# Minibinder interface with ribosome maturation factor RimM

The target is ribosome maturation factor RimM from Eubacteriales.

Target sequence: MQKQFLEAGKIVNTHGVTGDIKVQSWCDSPEVLTDFDTLYLSPSEPVQVKKAYVHKGCVIMHLDGVDTCEAAEALRNRILYLNREDIDLPEDLVFIQDMIGLTVYDERTESVIGTLKEVLTTNPAHDMYVIRREGASDALIPACDPFLVSVDLEAGRLTVRTIEGLIE

Starting binder: PPSRYVYGFWGRGRGKFRDEYRKERALEELEKLLKLLRSGDFEGAAELIKKYEDDEDMLYLFMYIIIIYLYRQRRR

Folding the sequences together gives this model.
């Protein structure tokens, strides 16, 4: 079952003296967060975004009603959410969080090798899939060409193409 | 946070192989590198990597293979 509200970032600091906040983005790029008029402080708790812009890899925001440094400080460490319904996701894109738990099928061995446990983001340019395997240690697969083949959320399947020795 | 979510996944691997020949050759070379590393032939591995010194895309893929190899060595 897909979550209605997606964790999109974390309020990590105040900014300035008029209530602006500094947000660490968890989206594909910080610019994504600047595209929404409404964000959420908890599932079903909306807040209007008066301005948002990228600064040094983070997003500076002014939220409606948060007009003092003290009010902004009270929000430190809060998670900001996106409502899935507000996201116009292109047809060929898939949220990474919807991929967790998919069955991983390998074209080379023509077999299921496990389930997607997590996606490591150790390098901004490339991610790595962590595959939980029954009776064996976790496997690592680069989350890029030529190893990534397809994702099918309706079938619950992530298809990869491994090389000999990569997961053994 | 131990768990990170990024929303958005570019449609790589959605059944479009614009350069299938290059993909198959890359897989062959990556497999060669992994075999050399696992057999302890590090001089052979270095020679293979040097062959692609001007191919940034292949060097990035070789980097992935080396990282995975090293990760597996540490767990032994």
């Amino acid at each position: 079952m897909q979550k209605q509200f997606l964790e999109a970032g974390k309020i990590v600091n105040t900014h300035g003296v008029t209530g602006d906040i500094k947000v660490q983005s968890w989206c594909d790029s910080p610019e994504v967060l600047t595209d929404f008029d409404t964000l959420y402080l908890s599932p079903s708790e909306p807040v209007q975004v008066k301005k948002a812009y990228v600064h040094k890899g983070c997003v500076i925001m002014h939220l409606d009603g948060v007009d003092t440094c003290e009010a902004a400080e009270a929000l430190r460490n809060r998670i900001l959410y996106l409502n899935r319904e507000d996201i116009d996701l292109p047809e060929d894109l898939v949220f990474i969080q919807d991929m967790i738990g998919l069955t991983v099928y390998d074209e080379r061995t023509e077999s299921v090798i496990g389930t997607l446990k997590e996606v490591l983001t150790t390098n901004p340019a490339h991610d790595m899939y962590v595959i939980r395997r029954e009776g064996a240690s976790d496997a690592l697969i680069p989350a890029c060409d030529p190893f990534l083949v397809s994702v099918d959320l309706e079938a619950g399947r992530l298809t990869v193409r491994t090389i000999e020795g990569l997961i053994e | 946070p131990p768990s990170r979510y990024v929303y958005g996944f570019w449609g790589r691997g959605r059944g479009k192989f614009r350069d299938e020949y290059r993909k198959e050759r890359a897989l062959e070379e990556l497999e060669k590198l992994l075999k050399l590393l696992r057999s302890g032939d590090f001089e052979g591995a270095a020679e293979l990597i040097k062959k692609y010194e001007d191919d940034e895309d292949m060097l990035y893929l070789f980097m992935y293979i080396i990282i995975i190899y090293l990760y597996r060595q540490r767990r032994r």

All structures and binding outcomes here are computed, and none comes from a measurement.

## The strand and the helix faces

Introduce Y7E, L27Q and I68V into the starting binder and what you get is a steep decline in predicted binding. In that design, the first template, Y7 on the strand lies against target C27, V32, I87 and F95. L27 in helix 1 covers target P146, R161 and I163, and I68 in helix 3 meets M128, L140, P142 and L166. The variant cannot be placed reliably and is dropped, probably because these largely nonpolar patches get polar or smaller partners.

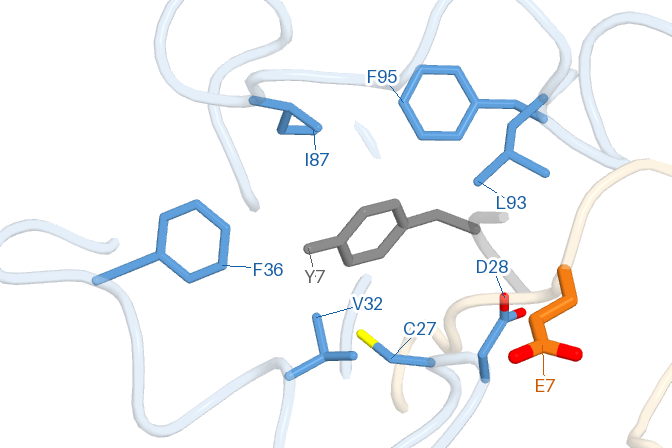
Y7E, overlaid on the template's pose near target C27, V32, I87 and F95, with the old side chain gray, the new one orange and target residues blue. Here and below, any dashes link polar atoms that lie close in one sampled model; the text follows the consensus of the predictions, so the two can differ.

Provided K35A and Y64E are present, the binder's predicted grip holds. K35 in helix 1 only grazes target E164, so alanine gives up little. Y64 in helix 3 rests on target H126, M128, P142 and C144 and hydrogen-bonds to the D127 backbone. Glutamate still reaches M128 and P142 and bonds to both the side chain and backbone of H126, which may offset losing the ring. The template stays.

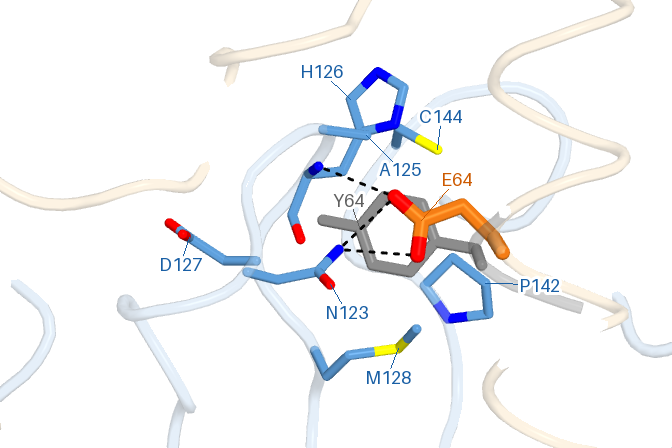
Y64E beside target H126, D127, M128, P142 and C144.

The model says G15A, K23R and I65Y greatly weaken the interface, leaving no dependable pose. Loop residue G15 has no lasting target contact, K23 in helix 1 leans on target P146, and I65 in helix 3 brushes F147, I163 and L166. Tyrosine could crowd that patch, or alanine could strain the loop, but the swaps are not separated. None is kept.

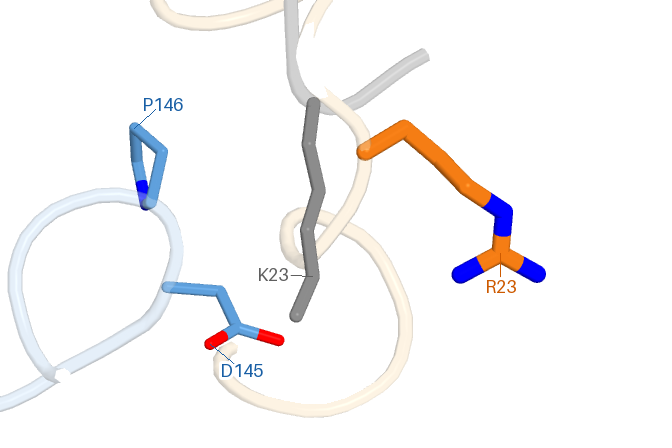
K23R beside target D145 and P146.

## Helix 1 and the N-terminal loops

Introduce F9W, E24Q and E31K and predicted binding shows no real shift. Loop residue F9 skims target D28, L93, V94 and L148, while tryptophan settles on nothing. Position 24 stays at the fringe of target R161, which gains a salt bridge to binder E20. Lysine at 31 removes a charge repulsion with target E164 but sits more loosely against it and I163, so the effects may cancel. The template is unchanged.

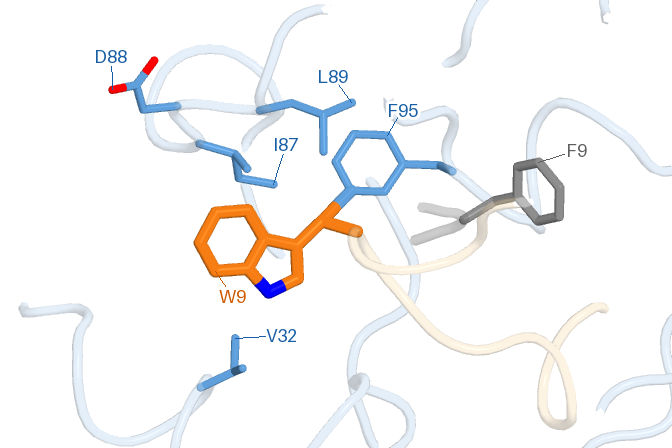
F9W near target V32, I87, L89 and F95, with the old binder overlaid on the new pose.

With R4K and K23Q present, the modelled hold stays level. Loop residue R4 only brushes target W26 and T121, and lysine loses even that. Q23 keeps the contact with target P146 and adds a hydrogen bond to R161, suggesting that position 23 needs no positive charge. Binder R14 gains a salt bridge to target D145, while W10 leaves target L93. Neither swap is adopted.

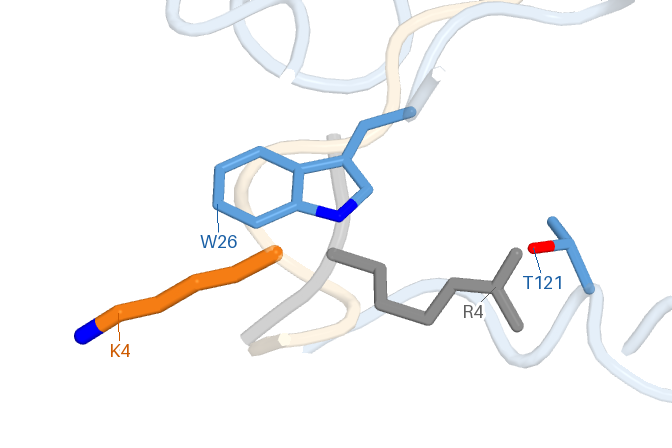
R4K near target W26 and T121.

According to the model, L27V and Y71E weaken the interface. The shorter valine retains target P146 but no longer reaches R161 or I163. Near the end of helix 3, Y71 covers target L140, and glutamate gives up that contact. The pose also moves. Lost nonpolar contact on both helices is a plausible cause, and the template stands.

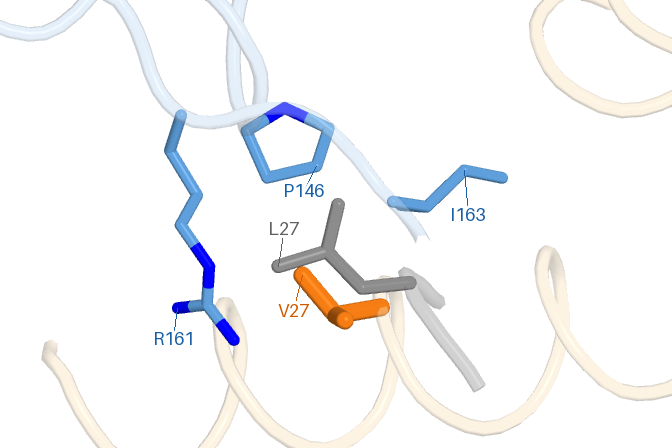
L27V beside target P146, R161 and I163.

## The strand, the following loop and helix 3

Introduce G8Y and Y71V and the prediction is a decline in binding. G8 on the strand makes only glancing contacts, whereas tyrosine lies against target V94, I96, M99, V119 and D127 and forms a backbone hydrogen bond with V94. However, V71 falls short of target L140, and binder L34 and Y64 lose target I163 and H126, respectively. The helix losses may outweigh the strand's gains. The variant is set aside.

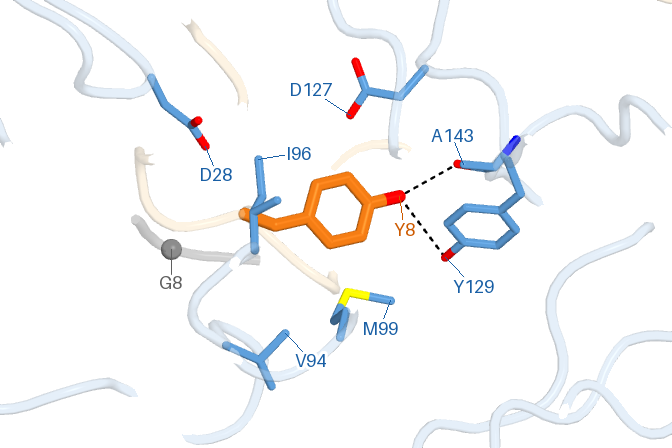
G8Y among target V94, I96, M99 and D127.

Provided F9W, E31N and Y71F are present, the hold is expected to loosen. W9 now rests on target L93, while N31 has only a light touch on target I163 and E164. F71 lacks tyrosine's hydroxyl but still covers target L140. These modest contact changes do not clearly explain the decline, and the starting binder remains the template.

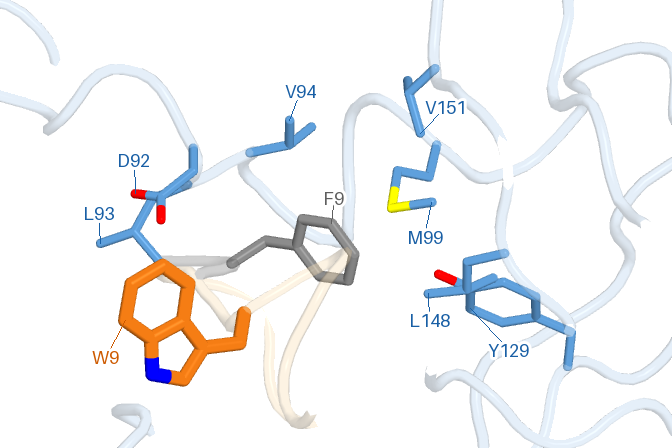
F9W near target L93, V94, M99 and L148.

The model says W10P and K16P strengthen the interface. Both lie in the loop after the strand. W10 rests on target L93, whereas P10 just reaches L148. K16 has no lasting contact, and P16 grazes target D145. Binder F17 gains a backbone hydrogen bond to target D145, and R38 bonds to the target's G165 backbone. Since the prolines touch so little, they probably act by restricting the loop's shape. This variant becomes the template.

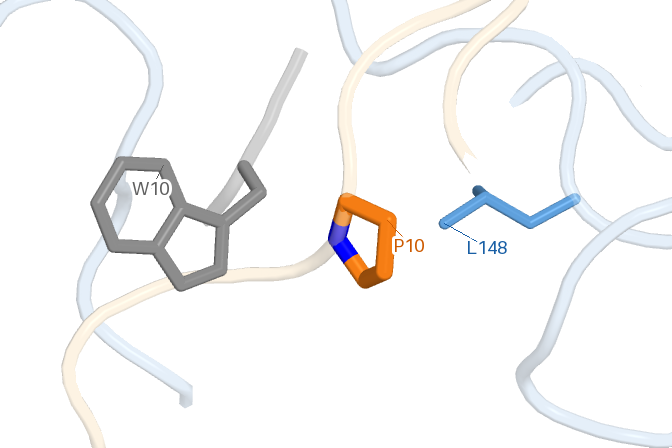
W10P near target L148, with the old binder overlaid on the new pose.

Introduce F9W and L61E and what follows is a sharp fall in predicted binding, with no trustworthy placement. In this template, F9 nestles among target I96, M99, V119, Y129, A143 and L148, where tryptophan may be too large. L61 in helix 3 lies against target P146, so glutamate could bury a charge. Either might be responsible, and both are discarded.

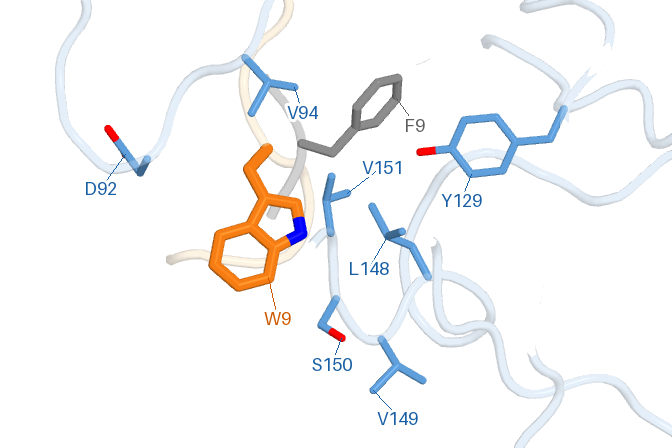
F9W near target V94, Y129, L148 and V149.

Provided R12K, Y64D and R75L are present, the predicted hold tightens. In the loop, R12 lies along target V149 and S150, while lysine only skims D92. D64 gives up the ring's contacts with target D127 and C144, stays against M128 and P142, and hydrogen-bonds to the side chain and backbone of H126. At the end of helix 3, L75 settles on target S137, which arginine only brushes. Binder Y71 also gains a bond to the target's D138 backbone.

An acid seems to suit target H126, but Y64E makes similar bonds without an overall gain, so aspartate cannot take sole credit. All three swaps enter the template.

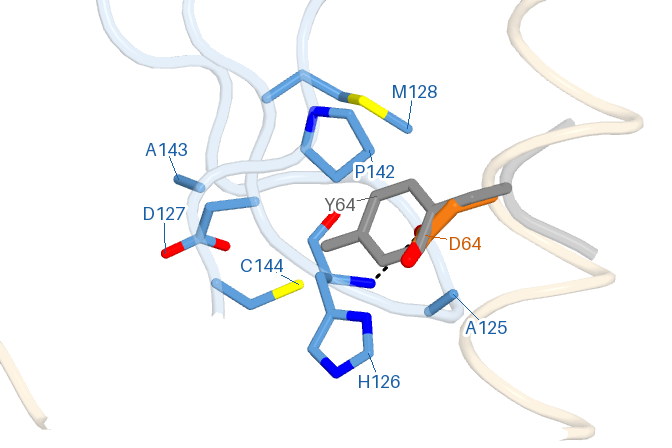
Y64D beside target H126, D127, M128 and P142.

## The binder's two ends

The model says Y5W and E31L leave the interface's strength intact. In the N-terminal loop, Y5 grazes target W26 and I96. W5 spreads over target L6, W26, C27, L82, I87 and F95 and hydrogen-bonds to the target backbone. L31 removes the repulsion with target E164 but loses I163. The contacts do not explain why so much added surface brings no benefit. The template stays.

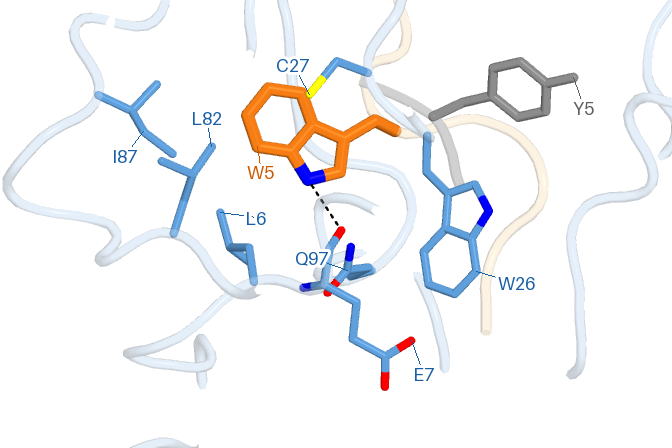
Y5W among target L6, E7, W26, C27, L82 and I87.

Introduce Y7A and Y71H and there is no appreciable shift in computed binding. Here Y7 rests only on target I96, and alanine merely brushes L93, so the large strand side chain seems dispensable in this template. H71 loses tyrosine's hydrogen bond to target D138 but keeps a ring against L140. Neither swap is carried forward.

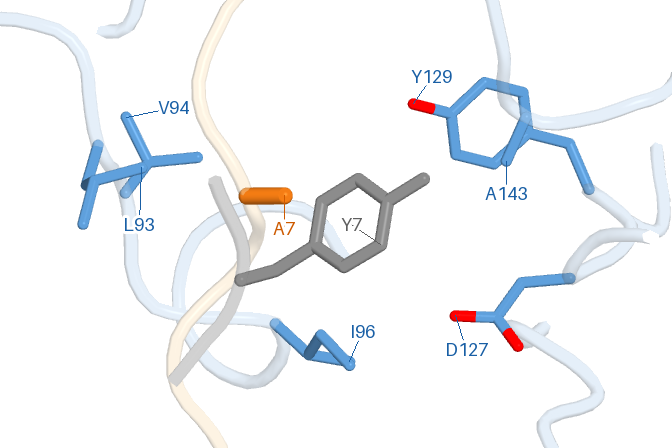
Y7A near target L93, V94 and I96.

With R4Y and K12Y present, the grip is predicted to hold. R4 makes a backbone hydrogen bond with target W26, which Y4 trades for faint contacts with target E7, W26, C27 and F95. Y12 sits more firmly on target D92 than lysine does. Both loop positions appear tolerant, and the template is retained.

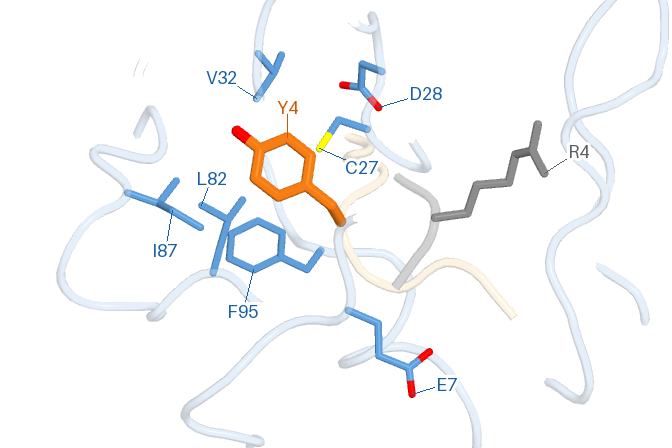
R4Y near target E7, C27 and F95, with the old binder overlaid on the new pose.

In the model, S3Y and L75N leave the interface about as strong as before. Near the N terminus, S3 grazes target W26, while tyrosine lies against Q97. N75 loses leucine's contact with target S137, and binder Y71 lets go of D138. These peripheral contacts may simply trade off, and the swaps are not kept.

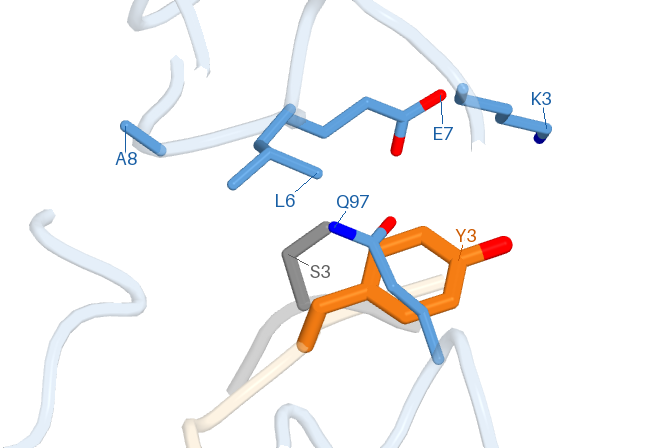
S3Y near target L6, E7 and Q97.

## What the predictions favor

The best design carries W10P, R12K, K16P, Y64D and R75L. It is predicted to bind far better than the starting binder, with a confidently modelled interface.

Final binder: PPSRYVYGFPGKGRGPFRDEYRKERALEELEKLLKLLRSGDFEGAAELIKKYEDDEDMLYLFMDIIIIYLYRQRLR

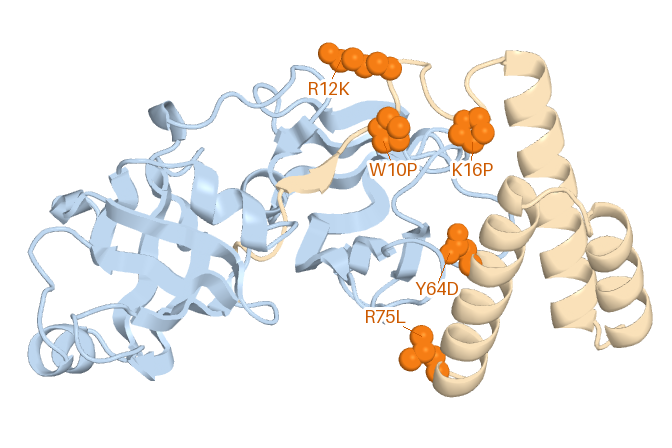
The final complex, with the target pale blue, the binder pale orange and side chains that differ from the start as orange spheres.

The predictions favor a nonpolar face across the binder's helices. L27, L30 and L34 cover target P146, F147, I163 and L166, while L61, I67 and I68 meet target P124, M128, L140, P142 and P146. Position 71 seems to need a ring against target L140, preferably tyrosine or histidine.

Polar partners line this face: D64 for target H126, E24 for target R161, and R38 and R72 for the target backbone at G165 and E168. The loop after the strand does better with prolines at 10 and 16, introduced together. Extra aromatic bulk near the N terminus yields no predicted gain.

Swaps to avoid are smaller or polar residues at 27, valine at 68, acid at 61, tyrosine at 65, and valine or glutamate at 71. Tryptophan at 9 never appears in an improved variant. Each caution comes from combined swaps, so the overall pattern is firmer than the verdict on any one residue.